A minibinder against a bacterial YCII-related domain-containing protein

Target sequence: MYILNISYSQAPAAVQPYIPSHGAWVKQHIDDGSFLFAGPKKSGLGGMILASAMPKPALLALLAGDSYVQADVADYQIAEFDCKIAARTLESLLSAA

Starting binder sequence: MSEEEEKRLLAKYLEMAEKIEELLEIARNGSGEERERAKRRLREYKEEILRDEYLKRRYRYIYEFSLQDIEEVLQ

Modelled complex:
Amino acid sequence: MYILNISYSQAPAAVQPYIPSHGAWVKQHIDDGSFLFAGPKKSGLGGMILASAMPKPALLALLAGDSYVQADVADYQIAEFDCKIAARTLESLLSAA
Amino acid sequence: MSEEEEKRLLAKYLEMAEKIEELLEIARNGSGEERERAKRRLREYKEEILRDEYLKRRYRYIYEFSLQDIEEVLQ
């Protein structure tokens, strides 16, 4: 699984034109199961996404489709991890043994 | 840079990431000469990545994620 920490690399005004297409792209991947949840950072200067398990090259290619990446207005910091302990409602996220 | 050249470079970087992942699996899980060849290839990719200022500036997430994994394996 991956934690995706999105930080604006341009002033908020430069990012603003891409917010609708970025939001649609995030929703598309929540609907197809690639992303599990997402939300804006409290700073207002980016967002957070929890991505499901997938091959690393597949994640990198998927992120290339984000309008923020295509317009070069944000950076992704990526943390890879295995879900080994979960709340009962999230047990489907547990990695296999 | 033209839009077509940009697409070609991005495709190259994504292909590079695929090749690096294959080599990382061999270096982590393999043994003997096969493992050592994979590590030598990973050192070559590390040098290529470190010299690529466009990758570092434009596709920083690919730059950082690829380097981190290579460096961890080569320790």
């Amino acid at each position: 699984m991956y934690i995706l920490n999105i930080s604006y690399s341009q002033a908020p005004a430069a990012v603003q034109p891409y917010i609708p297409s970025h939001g649609a792209w995030v929703k598309q991947h929540i609907d197809d199961g690639s992303f599990l949840f997402a939300g804006p950072k409290k700073s207002g200067l980016g967002g957070m996404i929890l991505a499901s398990a997938m091959p690393k090259p597949a994640l990198l290619a998927l992120l290339a489709g984000d309008s923020y990446v295509q317009a070069d207005v944000a950076d992704y910091q990526i943390a890879e991890f295995d879900c080994k302990i979960a709340a009962r409602t999230l047990e489907s996220l547990l990695s296999a043994a | 840079m033209s839009e077509e050249e940009e697409k070609r470079l991005l495709a190259k970087y994504l292909e590079m990431a695929e090749k690096i992942e294959e080599l990382l699996e061999i270096a982590r899980n393999g043994s003997g000469e096969e493992r050592e060849r994979a590590k030598r290839r990973l050192r070559e990719y590390k040098e290529e990545i470190l010299r690529d200022e466009y990758l570092k500036r434009r596709y920083r997430y690919i730059y950082e994620f690829s380097l981190q994994d290579i460096e961890e394996v080569l320790q």

All structures and effects on binding described here were computed, so they are plausible estimates rather than measurements.

The predicted effect of the first step, L14→F + Y61→M + I62→Q + F65→Q, was a large reduction in binding, and the starting sequence remained the working design. Binder L14, Y61 and F65 had gathered around target L60, with Y61 also hydrogen-bonding to the backbone of target L60 and A64. The variant could not be placed reliably, perhaps because so much of this nonpolar cluster changed at once.

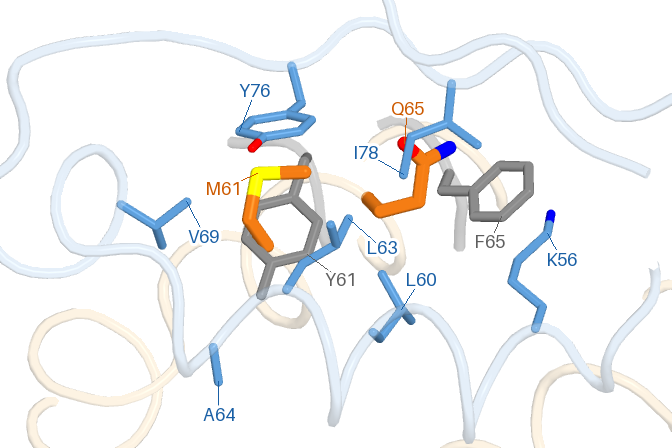
Binder Y61→M + F65→Q near target K56, L60, A64 and I78, with old side chains gray, new ones orange and target residues blue. In every panel, a dashed line is a polar contact in that particular model; the text follows the consensus of the predictions, so the two can differ.

With L14→Y + E21→P + R28→L + R58→K, predicted binding weakened sharply. Binder E21 had rested on target P57, and binder R58 had hydrogen-bonded to the backbone of target V69 and Q70. No dependable new arrangement emerged. Proline can distort a helix, and lysine bridges acceptors less readily than arginine, but neither substitution was tested alone.

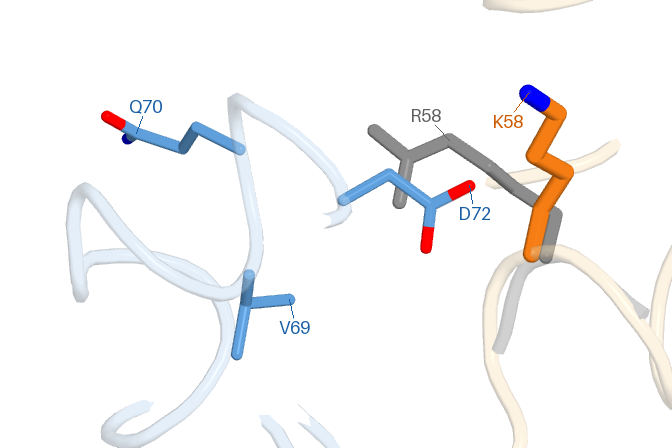
Binder R58→K, overlaid on the earlier pose, beside target V69, Q70 and D72.

With D69→Y in place, the binder was predicted to outbind the working design, and it took over that role. In the fourth helix, the aspartate had formed a salt bridge with target K56. Tyrosine instead lay against target K56 and E80 and hydrogen-bonded to E80. A neutral ring with a hydroxyl probably suited these oppositely charged neighbours better than a short acid.

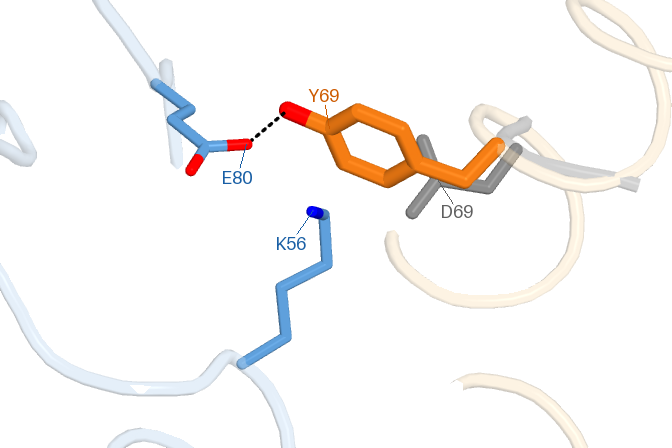
Binder D69→Y with target K56 and E80.

Judged against this new working design, the computed effect of E21→S + E22→K + Y61→H + Y69→K was a large reduction. The binder adopted a different pose, with H61 against target M1, S52 and L93, and neither S21 nor K69 kept a stable contact. Repulsion between binder K69 and target K56 may have disfavored the original placement.

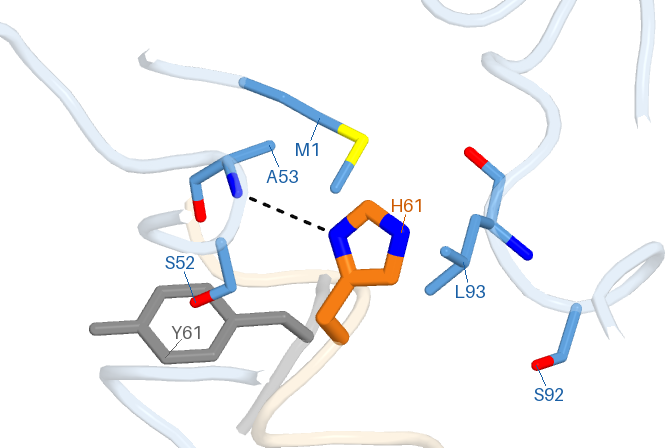
Binder Y61→H near target M1, S52 and L93, with the old binder overlaid on the new pose.

With E18→G + Y61→W + I62→L + V73→A, modelled binding fell steeply. Tryptophan still met target L60, L63, V69 and Y76, but lacked the tyrosine's backbone hydrogen bonds and its contact with target I78. Binder G18 and L62 only grazed target P57 and L60, respectively, where their predecessors had packed. Several losses may have added up.

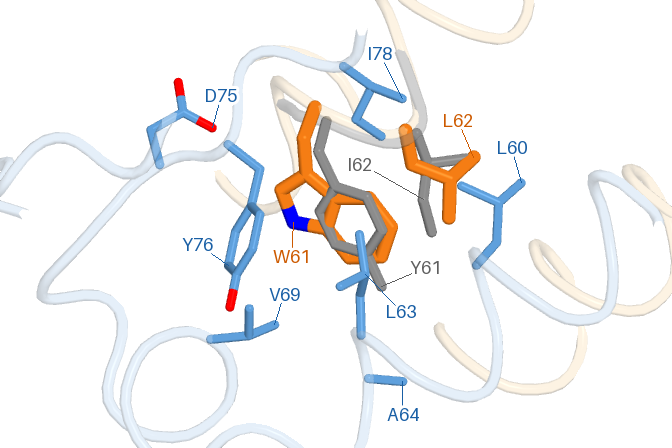
Binder Y61→W + I62→L among target L60, L63, V69 and Y76.

Carrying A17→K + R28→L + R58→E + F65→Y, the binder was expected to underperform the working design by a wide margin. Binder F65 had nestled among target Y2, K56, L60 and I78, where an added hydroxyl might fit poorly, and glutamate could not donate the hydrogen bonds of binder R58. Both explanations remained tentative, since the variant's position was uncertain.

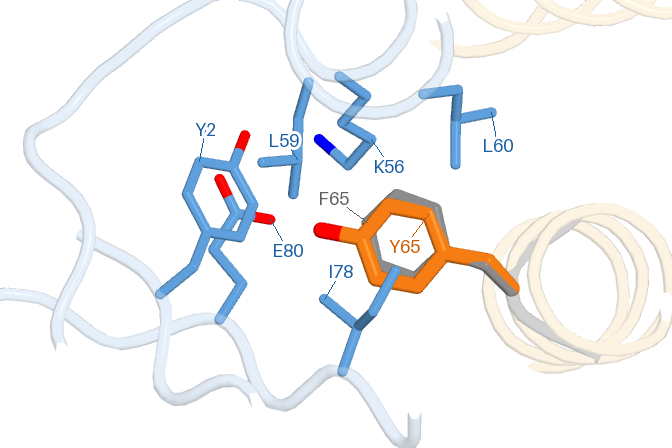
Binder F65→Y, overlaid on the earlier pose, near target Y2, K56, L60 and I78.

The predicted result of R57→Q + R58→A + Y59→N + Y61→R was a large loss of binding. In this stretch, running from the third helix into the fourth, binder R58, Y59 and Y61 had all engaged target V69. No credible complex was found, possibly because the substitutions removed the hydrogen bonds of R58 while bringing a charge to a nonpolar patch.

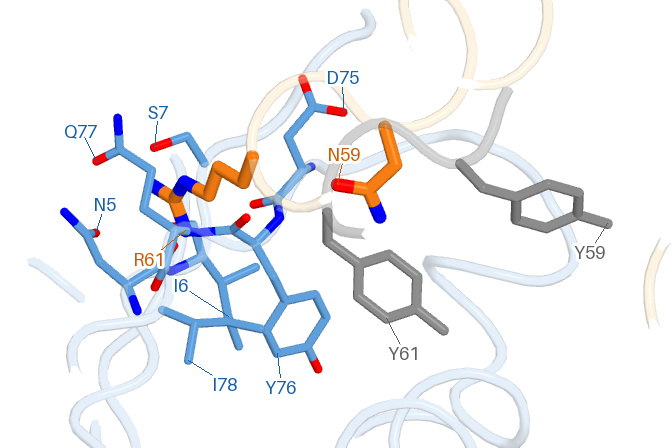
Binder Y61→R + Y59→N, overlaid on the earlier pose, with target D75, Y76, Q77 and I78.

With E21→Y, computed binding held steady, and the substitution was not kept. The glutamate, in the first helix, had touched target P57, whereas the ring spread across target P55, K56 and P57. Broader contact here brought no evident benefit.

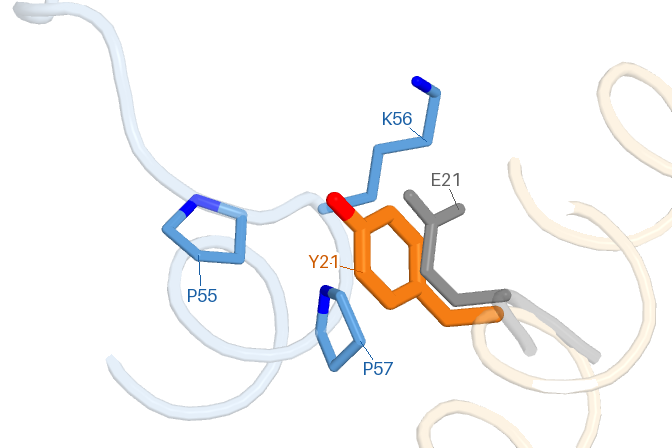
Binder E21→Y beside target P55, K56 and P57.

With E18→A + E48→R + Y61→F + Y69→E in place, the binder was predicted to fall far short of the working design. Binder A18 still met target P57, and binder F61 preserved the ring's packing but, lacking a hydroxyl, lost the backbone hydrogen bonds. Binder E69 paired with target K56 while lying near the like charge of target E80, and binder I62 no longer packed against target L60.

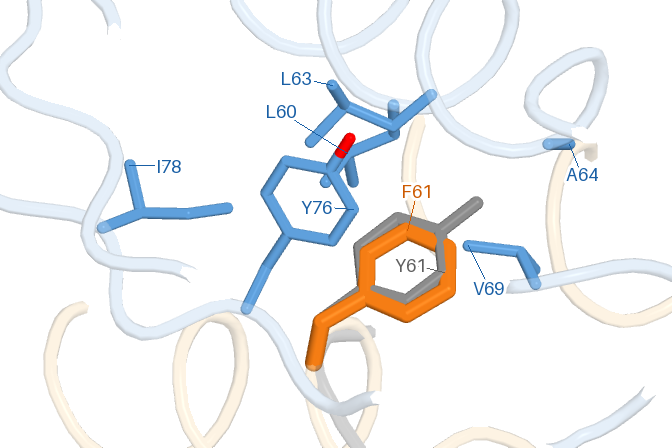
Binder Y61→F among target L60, L63, A64, V69, Y76 and I78.

The modelled effect of I20→V + R37→E + K46→R + Y69→E was also a large reduction. Of these positions, only 69 steadily touched the target, trading its hydrogen bond to E80 for a salt bridge with K56. Elsewhere, binder F65 lost target Y2 and binder E21 gained target K56. These modest shifts did not fully explain the size of the drop.

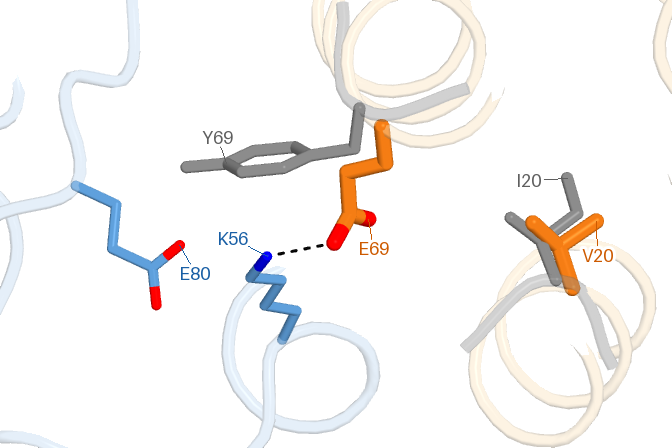
Binder Y69→E + I20→V, shown with target K56 and E80.

With E25→D, predicted binding stayed about level, and the working design was retained. Neither acid made lasting contact with the target from this first-helix position, so the shortening presumably mattered little.

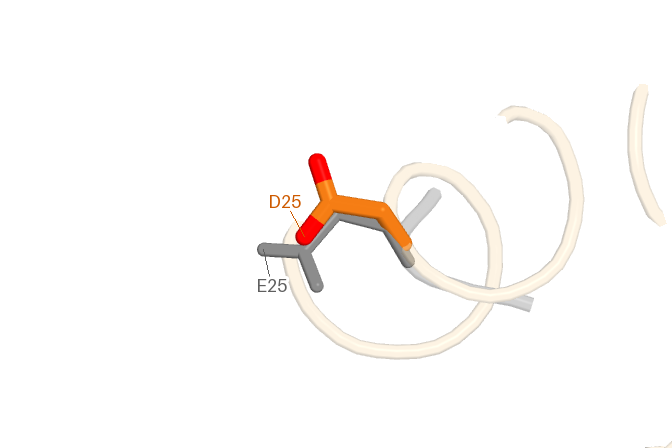
Binder E25→D, with no target residue near enough to draw.

With Y69→E alone, the binder was expected to underperform the working design. Glutamate formed a salt bridge with target K56, but replaced the hydrogen bond to target E80 with a close approach of two negative charges. Binder Y61 also lost target I78, and binder F65 lost target Y2 and L60. The salt bridge apparently did not repay these costs.

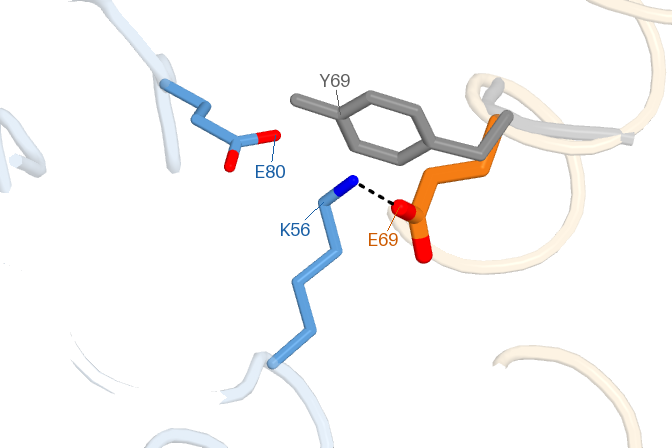
Binder Y69→E beside target K56 and E80.

The computed consequence of E18→A + K46→R + Y61→F + Y69→E was a large reduction. Binder F61 again kept its packing without the hydrogen bonds, binder E69 again lay near target E80, and binder F65 lost target L60. The drop exceeded that of Y69→E alone, hinting that the hydroxyl at position 61 mattered, although E18→A accompanied Y61→F both times.

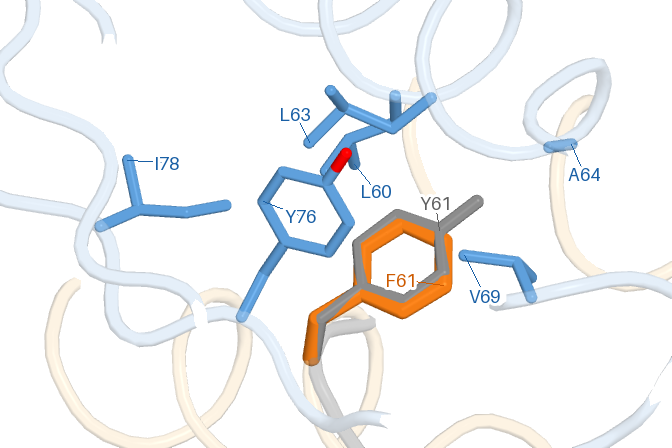
Binder Y61→F with target L60, A64, V69 and Y76.

With K46→R by itself, modelled binding was essentially unchanged, and lysine was kept. This second-helix position had no stable target contact with either side chain, making it an unlikely sole cause of the earlier losses in which it featured.

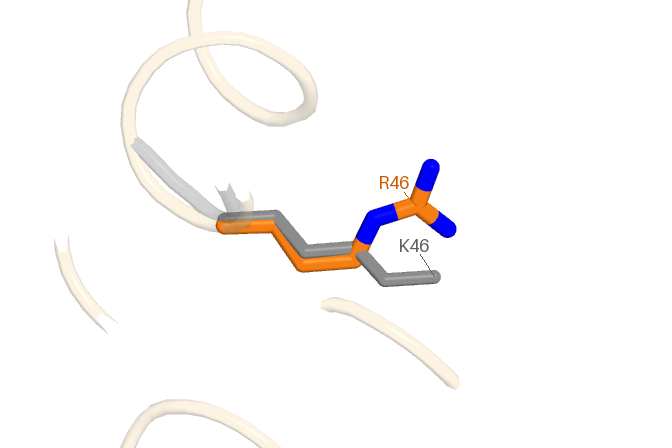
Binder K46→R, with no target residue within drawing range.

With E3→P + R37→E + S66→L + Y69→E in place, the binder was predicted to outbind the working design, and all four substitutions were carried forward. Binder P3 and E37 made no lasting target contact, L66 merely brushed target L60, and binder E69 paired with target K56 while still near target E80. The first helix engaged more fully: binder A17 met target P57, and binder E21 reached target P55 and hydrogen-bonded to the backbone of target K56. Meanwhile, binder R58, Y59 and Y61 lost their packing against target D72, V69 and I78, respectively.

Because Y69→E had been unfavorable alone, and also in a set containing R37→E, a reasonable inference was that S66→L or E3→P helped the binder settle differently. Neither was isolated, so the gain belonged to the combination.

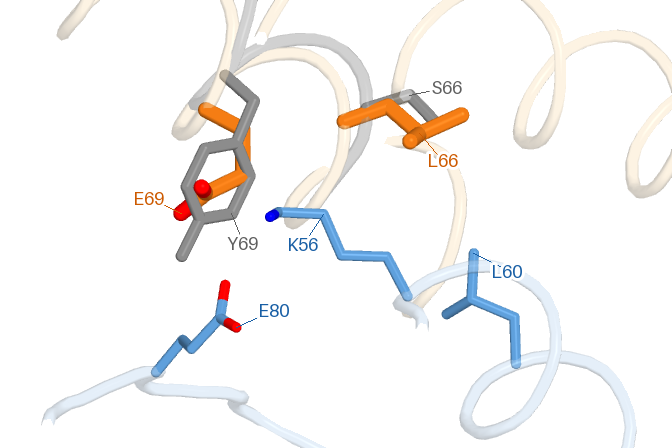
Binder Y69→E + S66→L near target K56, L60 and E80.

Against this working design, the predicted effect of E21→S + E33→G + E44→G + Y61→H was neutral, and the set was not adopted. Binder S21 only skimmed target K56 and P57, and the glycines had no stable target contacts. Histidine kept a hydrogen bond to the backbone of target L60 and lay against target L60, L63, A64 and V69, apparently doing much of the tyrosine's work. E21→S and Y61→H had both appeared in the variant that changed pose, so that loss probably depended on the surrounding sequence.

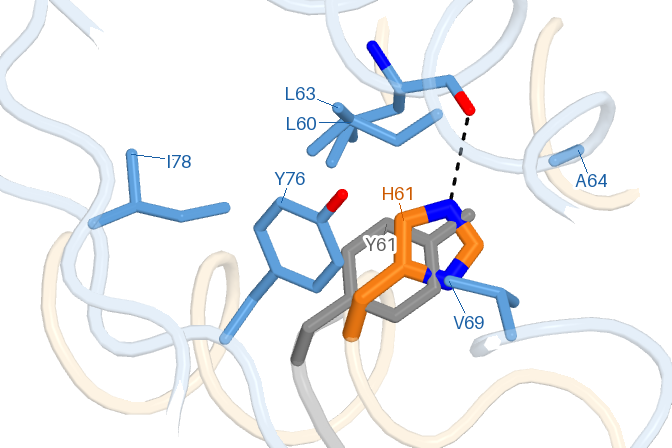
Binder Y61→H among target L60, L63, A64 and V69.

With E64→N, expected binding held steady, and the working design stood. Although it lay in the fourth helix, this binder position had no persistent target contact as either an acid or an amide.

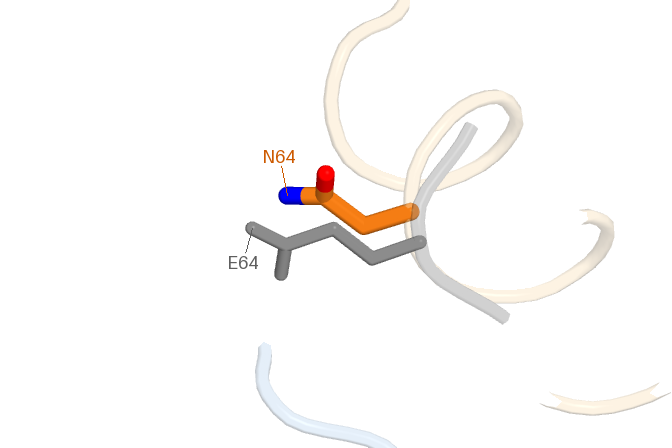
Binder E64→N, with no target residue close enough to show.

The best design overall came from the step E3→P + R37→E + S66→L + Y69→E. It differed from the start by E3→P + R37→E + S66→L + D69→E and was predicted to bind far better, with a confidently modelled interface.

Final binder sequence: MSPEEEKRLLAKYLEMAEKIEELLEIARNGSGEEREEAKRRLREYKEEILRDEYLKRRYRYIYEFLLQEIEEVLQ

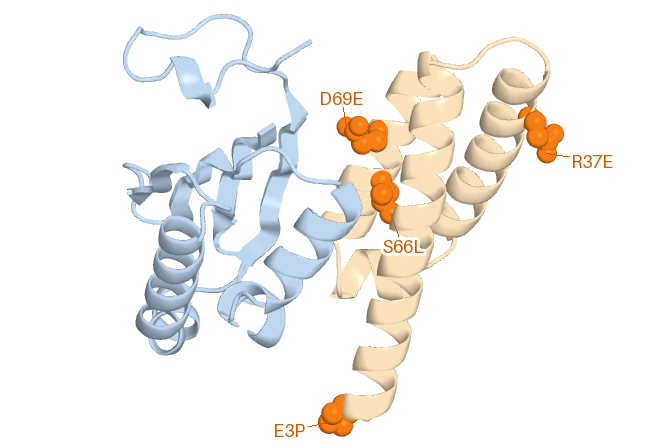
The whole final complex, with the target pale blue, the binder pale orange and side chains that differ from the start as orange spheres.

The predictions favored a binder that covered the nonpolar surface around target L60 and hydrogen-bonded to the backbone nearby. Binder L14, I62 and F65 supplied hydrophobic packing, while position 61 appeared to want a ring able to bond to the backbone of target L60: tyrosine or, in one setting, histidine. Binder R58 bonded to the backbone of target V69 and Q70, and binder Q68 to that of target I78. Binder A17, E18, E21 and L24 covered target P55 to P57, with position 21 tolerating quite different side chains. At binder position 69, facing target K56 and E80, tyrosine was favored over either acid in single substitutions, although glutamate served in the best combination.

The predictions disfavored sets that removed the backbone hydrogen bonds of binder position 61, replaced R58 or F65, put proline or glycine in the middle of the first helix, or set a lysine opposite target K56. Each of these cautions came from substitutions made together, and so applied less surely to any one alone.